Shaping a minibinder against a HicB family antitoxin

A tyrosine on a β-strand is the landmark of this binding site, offering a ring for side chains to rest against and polar atoms for hydrogen bonds. It belongs to a type II toxin-antitoxin system HicB family antitoxin from an unclassified Quinella, of which the sequence here may be one domain.

Target sequence: MKYVYPAIFRKDKEMKDTWCVEFPDVAGAATYGYSLYEALEMAEDALNGIMVMWEDFKAGKSNLPMNNRIVEPTPIEQVKAEPDEFSTSAFVTLIKADTDAYRKLYLNND

Starting binder, 68 residues: HRKYPPVDPELVEKLVIRLMRSAPEEERERLARYTFEEIVDAAVEVAENGPPPGFLSLPHAIEILESR

Folding the sequences together gives this model.
Amino acid sequence: MKYVYPAIFRKDKEMKDTWCVEFPDVAGAATYGYSLYEALEMAEDALNGIMVMWEDFKAGKSNLPMNNRIVEPTPIEQVKAEPDEFSTSAFVTLIKADTDAYRKLYLNND
Amino acid sequence: HRKYPPVDPELVEKLVIRLMRSAPEEERERLARYTFEEIVDAAVEVAENGPPPGFLSLPHAIEILESR
Repeated sequence: MKYVYPAIFRKDKEMKDTWCVEFPDVAGAATYGYSLYEALEMAEDALNGIMVMWEDFKAGKSNLPMNNRIVEPTPIEQVKAEPDEFSTSAFVTLIKADTDAYRKLYLNND
Repeated sequence: HRKYPPVDPELVEKLVIRLMRSAPEEERERLARYTFEEIVDAAVEVAENGPPPGFLSLPHAIEILESR
């Protein structure tokens, strides 16, 4: 299935070119990258992995407690992104996932 | 065949602090029996192994801690 979720990117104060990524609609999930490009790639991988786990849970294939952690995507214009004590800047962007493509590339290939 | 960025424990610490701020009360209660160092160590293990590597998940970290 295809999904689009907002993600918040925060630039780390201390580590060069390092970004931390959180998903406001996916509680308890985060990723990171040591460049903005890498953080974007990691966000895509994370969202695909999250949504695969949620699909498997809904299908009764998984026992992971993810069902109350993933809600409908918040419209991007309603997501607020502010720096915190660990970051110098923050912004919001959209991340795409395609779980059918992801399963073929990473889950069905030994 | 994607390469994943190395896990930096100090970066994971910052992410754990952020994730705990938004964690449901039920999860904070389950985590209250563990030290911050134990929680970060579990989160590092999640980030190293996945799914996918480089992904931090507080629910998965809780499952690791509770299985030890």

All structures and effects here are predictions, and none rests on a binding measurement. Each step mutates the template, meaning the best design so far, and is compared with it. Mutations are always in the binder, and target residues are labelled as such.

Step 1 is R2V+L11I. R2 forms a salt bridge with target D45, and L11, in the first helix, lies against target M15, T18, C20, Y32 and Y34. The rank is essentially unchanged, so the template stays. V2 gives up the salt bridge, while I11 keeps every partner except target Y34. This mostly nonpolar patch appears to accept either isomer.

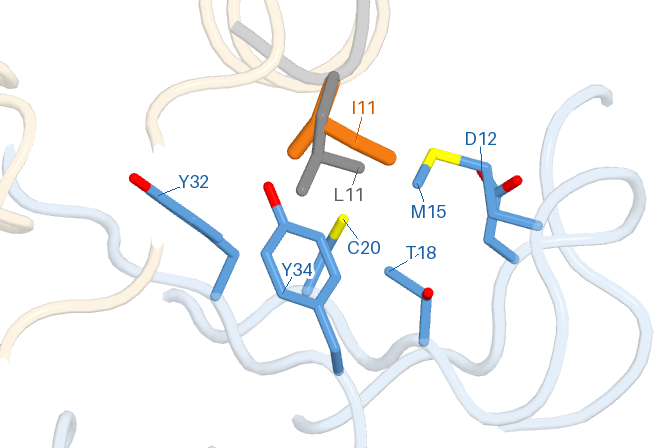
L11I beside target M15, T18, C20, Y32 and Y34, with the old side chain gray, the new one orange and target residues blue. Only one of the repeated predictions is pictured each time, with dashes for its possible hydrogen bonds; some don't hold up in repeat predictions, and the text doesn't count them.

Step 2 combines two loop mutations, V7E+L56R. V7 only grazes target Y32 and Y34, while L56 rests on target A30 and Y32 and pairs its backbone with that of A30. The variant underperforms in silico and is dropped. E7 hydrogen-bonds to target Y32 and R56 reaches target T31 and D45, but binder P5 loses its hold on Y32. New polar contacts may not repay the disturbed packing around the tyrosine.

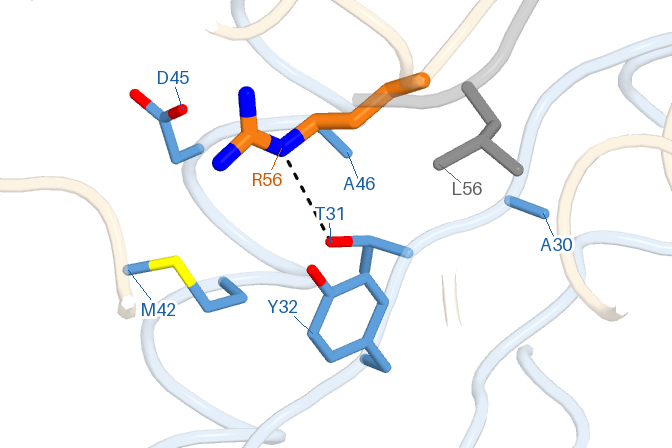
L56R with target A30, T31, Y32 and D45.

Step 3, R2V+L19Y, again replaces the partner of target D45, along with a first-helix leucine covering target G28, A29 and A30. It ranks lower and is set aside. V2 still touches target D45, but Y19 reaches only target G28. Since R2V was tolerated in step 1, suspicion falls on the tyrosine, whose rigid ring may fit this stretch of small residues poorly.

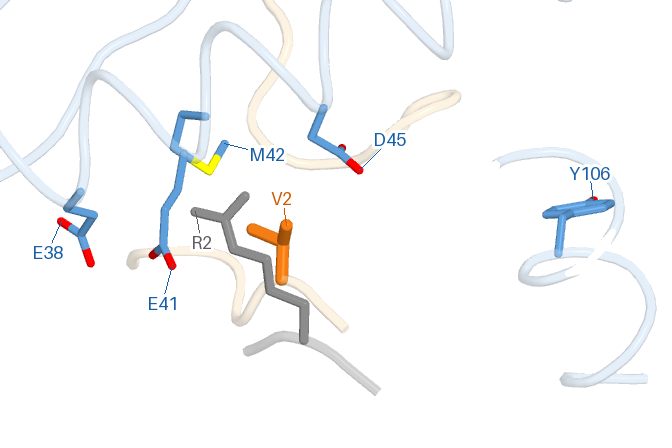
R2V near target M42, D45 and Y106.

Step 4 makes Y4N+L58G. Y4 leans on target M42, and L58, in the fourth helix, makes a backbone hydrogen bond with target G28. The result is predicted to bind worse and is not kept. N4 has no lasting contact, and although G58 preserves the backbone bond, binder P59 slips off target G28. Lost nonpolar cover or a glycine-loosened helix could be responsible.

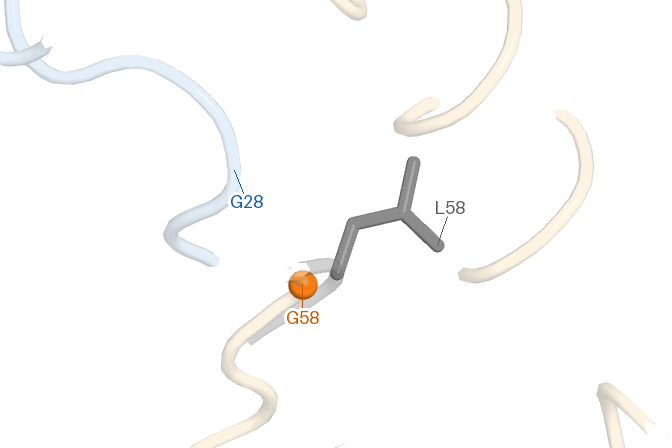
L58G next to target G28.

In step 5, L15Y+E63L, the outgoing L15 sits on target C20 and Y32 in the middle of the first helix, and E63 touches target P65. This design ranks below the template, which stands. L63 keeps its contact, but Y15 trades both partners for target A30, and binder L11 loses target C20. A polar hydroxyl may be hard to accommodate in this nonpolar spot.

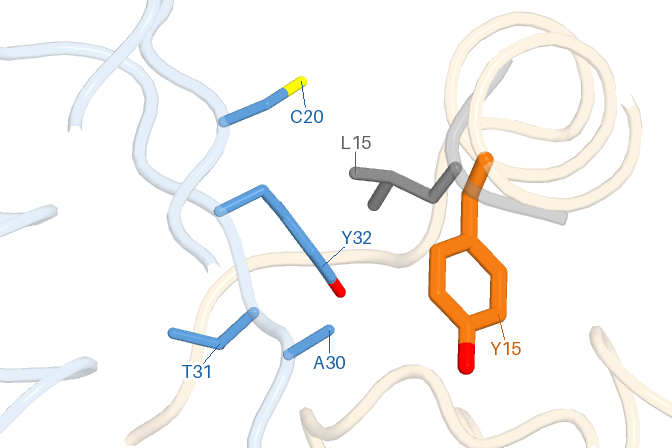
L15Y among target C20, A30, T31 and Y32.

Step 6 brings P5L+L19N+E27R. P5 nestles against target Y32, Y34, E38 and M42, with a backbone hydrogen bond to Y32. L19 covers target G28 to A30, and E27, in the second helix, pairs with target R69. The trio underperforms in silico and is discarded. L5 retains the packing without the hydrogen bond, N19 holds only target G28, and R27 cannot pair with another arginine. Any of these losses could contribute.

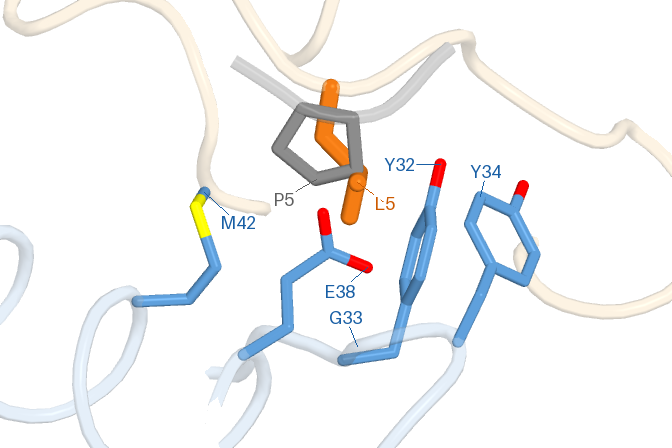
P5L with target Y32, Y34, E38 and M42.

Step 7 is I17R+L19Y+S57V. I17 lies on target F86, L19 on target G28 to A30, and S57 just brushes G28. Predicted binding is worse, and the template is retained. R17 and V57 touch much what their predecessors did, while Y19 hydrogen-bonds to target R69 but leaves A29 and A30. Every replacement of L19 has shed those alanines in a lower-ranking design, suggesting that leucine suits them, though it is never changed alone.

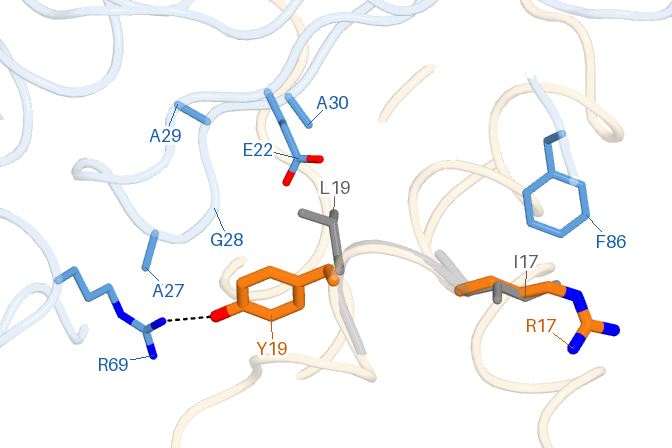
L19Y and I17R with target G28, A29, A30, R69 and F86.

Step 8 tests F55L+H60Q. The loop residue F55 fits among target A29, A46, I50 and M53, and H60, in the fourth helix, also touches M53. The pair ranks higher and becomes the template. L55 keeps only target A46 and I50, and Q60 hardly reaches target M53. With fewer contacts, the gain has no obvious explanation, although a flexible leucine might sit more easily against the target helix than a ring.

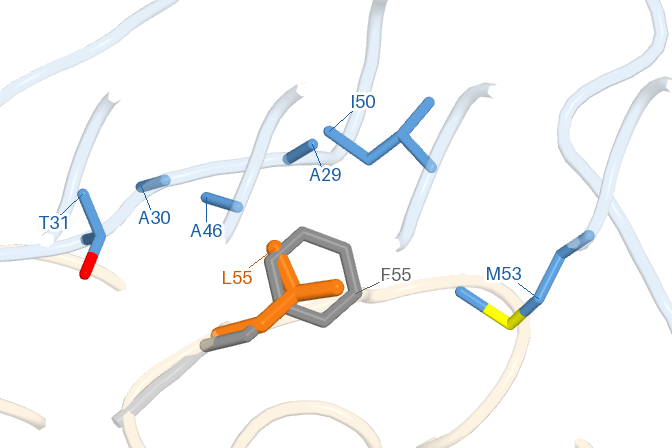
F55L among target A29, A46, I50 and M53.

Step 9 introduces D8Q+S22R+L56I. D8 touches target M15, S22 at the end of the first helix skims target A27, and L56 rests on target A30 and Y32. This variant outperforms the template in silico, and all three mutations carry forward. Q8 adds target Y34, and I56 lets go of target Y32 but keeps its packing and backbone bond with A30. R22 forms a salt bridge with target E22 and hydrogen-bonds to the backbone of target F23 and P24. Arginine suits such a cluster of oxygen atoms, but its share of the gain cannot be separated.

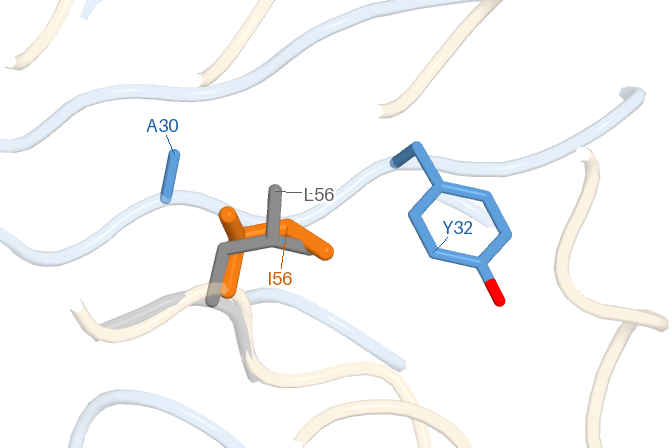
L56I beside target A30 and Y32.

Step 10, Q8N+L55F, shortens the glutamine that spans target M15 and Y34 and replaces the leucine on target A46 and I50. It is predicted to bind worse, so Q8 and L55 remain. N8 no longer reaches target Y34. F55 regains target A29 and M53 but misses A46, and binder Q60 comes off M53. Together with step 8, this hints that leucine is the better fit, though both comparisons include a second mutation.

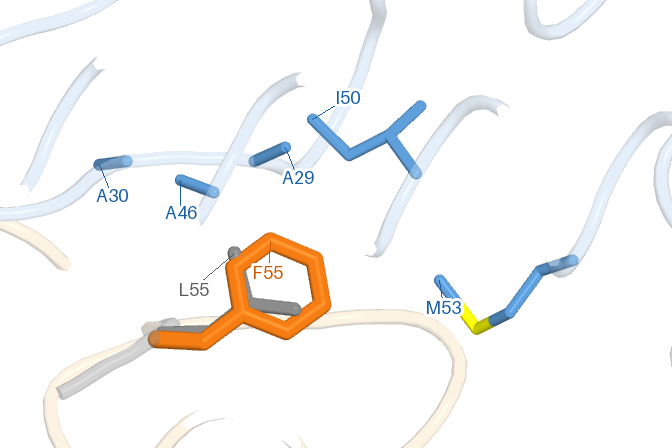
L55F among target A29, A46, I50 and M53.

Step 11 is Q8L+R21L. Q8 contacts target M15 and Y34, and R21 forms a salt bridge from the first helix to target E85. The ranking hardly moves, and neither mutation is adopted. L8 stays on target Y34 alone, and L21 finds no stable partner. The bridge to target E85 seems dispensable, perhaps because water competes well for such charges.

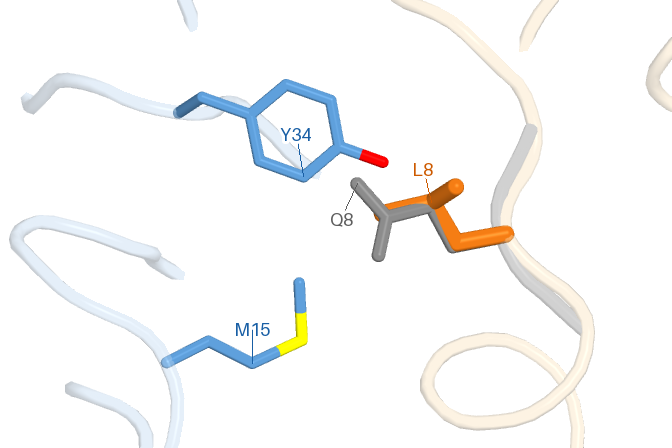
Q8L near target M15 and Y34.

Step 12 alters one loop with P52G+G54A+I56V. P52 rests on target D45, G54 makes a backbone hydrogen bond to target T31, and I56 lies against target A30. The design ranks lower and goes no further. Both backbone bonds survive and A54 gains target Y32, but G52 nearly leaves target D45 and V56 stops packing on A30. Shorter side chains and altered loop flexibility are plausible causes.

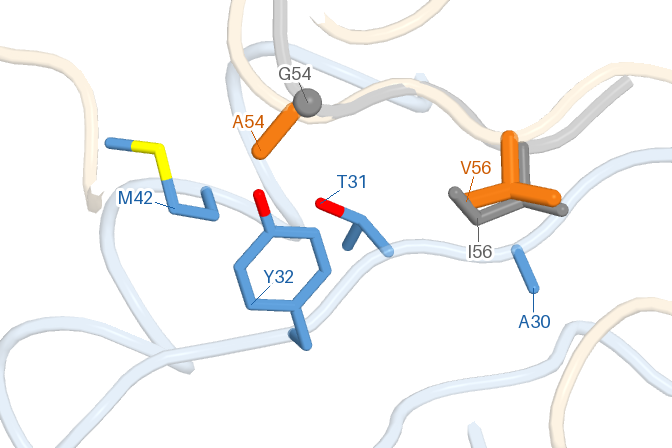
G54A and I56V with target A30, T31, Y32 and M42.

Step 13 pairs H1S+P52H. The terminal H1 has no persistent contact, and P52 touches target D45. Binding is predicted to be better, making this the new template. S1 is also free, whereas H52 settles among target G49, V52, M53, Y102 and L107 and hydrogen-bonds to Y102. Binder R2 now engages target Y102 and Y106 too. The histidine is the likelier contributor, since its ring can both pack and hydrogen-bond, though it is not tested alone.

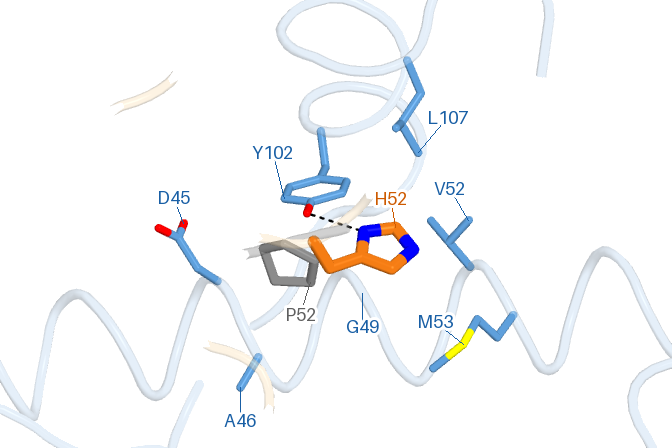
P52H with target D45, G49, V52, M53, Y102 and L107.

Step 14 makes L11F+P59E. L11 occupies the patch between target M15 and Y32, and P59, in the fourth helix, sits against target G28, M66 and R69. The variant underperforms in silico and is left behind. F11 exchanges target Y34 for D12, while E59 makes only glancing contacts and no salt bridge with target R69. The loss of proline's compact fit may matter, as may crowding by the phenyl ring.

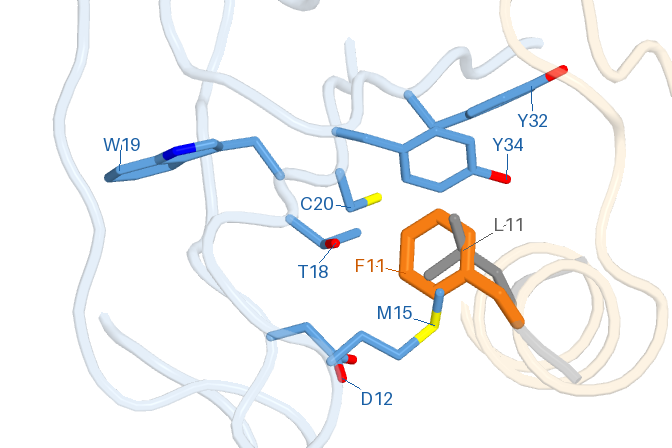
L11F with target D12, M15, T18, C20, Y32 and Y34.

Step 15, L11V+I17V, trims the leucine on that same patch and the isoleucine on target F86. It ranks about level with the template, which is unchanged. V11 retains only target M15 and Y32, and V17 still meets target F86. As in step 1, position 11 seems to tolerate another aliphatic residue despite lost contacts.

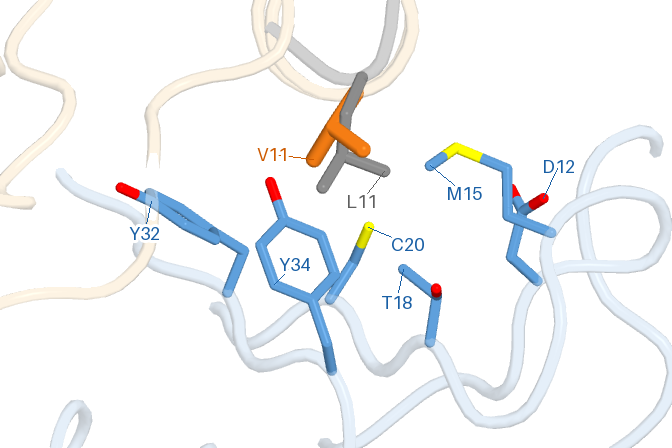
L11V with target M15, T18, C20, Y32 and Y34.

Step 16 is L15F+E27F. L15 now touches target C20, A30 and Y32, and E27 pairs with target R69. Predicted binding is much the same, so the template holds. F15 keeps all three partners and adds target T31, while F27 swaps the salt bridge for packing on target A27 and M66. A ring evidently can fit at position 15, so the setback in step 5 may reflect the hydroxyl or the accompanying E63L.

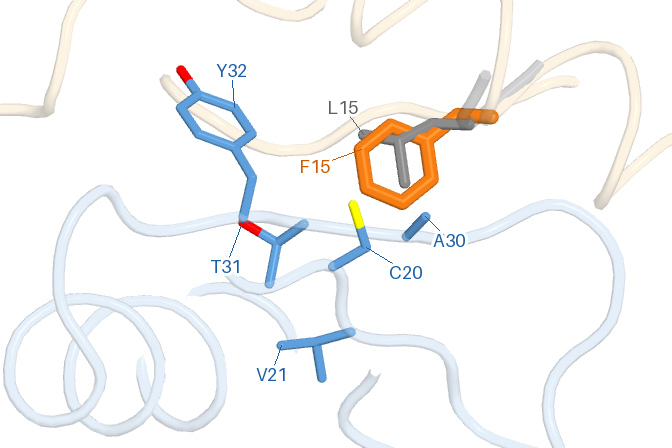
L15F among target C20, A30, T31 and Y32.

Step 17 combines R2I+R22Q+L58V. R2 engages target D45, Y102 and Y106, R22 holds target E22 and the nearby backbone, and L58 both packs against and hydrogen-bonds to target G28. The design ranks lower and is not adopted. I2 and Q22 make only faint contact, and V58 keeps just the backbone bond. Losing both arginine networks is a likely cause. R2 was replaceable in step 1, but it had not yet reached the two tyrosines.

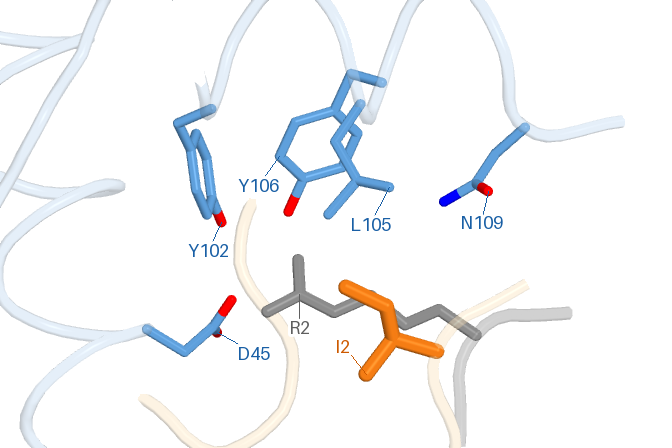
R2I near target D45, Y102 and Y106.

The best design overall comes from step 13 and carries H1S+D8Q+S22R+P52H+F55L+L56I+H60Q. It ranks far higher than the start, and its interface is predicted with confidence.

Final binder: SRKYPPVQPELVEKLVIRLMRRAPEEERERLARYTFEEIVDAAVEVAENGPHPGLISLPQAIEILESR

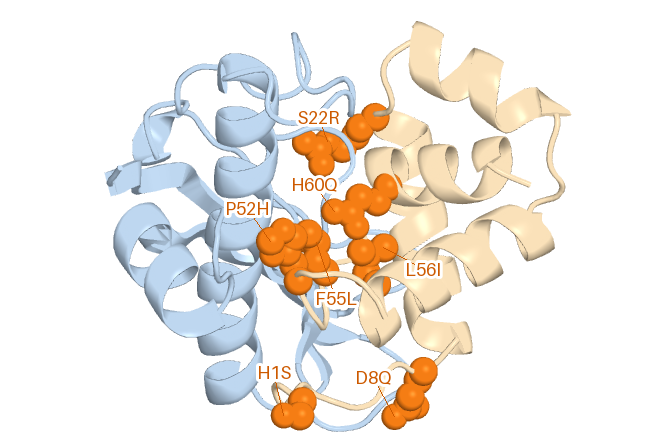
The final complex, with the target pale blue, the binder pale orange and side chains that differ from the start as orange spheres.

The predictions favor a nonpolar first-helix face over target C20, Y32 and G28 to A30: an aliphatic residue at binder position 11, leucine or phenylalanine at 15, and leucine at 19. They favor prolines at 5 and 59, and a loop and helix whose backbone at 54, 56 and 58 bonds to target T31, A30 and G28. Leucine at 55 and isoleucine at 56 supply the packing alongside.

Among polar side chains, the models favor those with several partners: histidine at 52 by target Y102, arginine at 22 by target E22, and arginine at 2 between target D45 and Y102. The lone salt bridges from 21 and 27 look replaceable. The predictions discourage tyrosine at 15 or 19, asparagine at 19, charge at 56 or 59, and glycine at 52 or 58. Because mutations always came in groups, each of these preferences is an inference.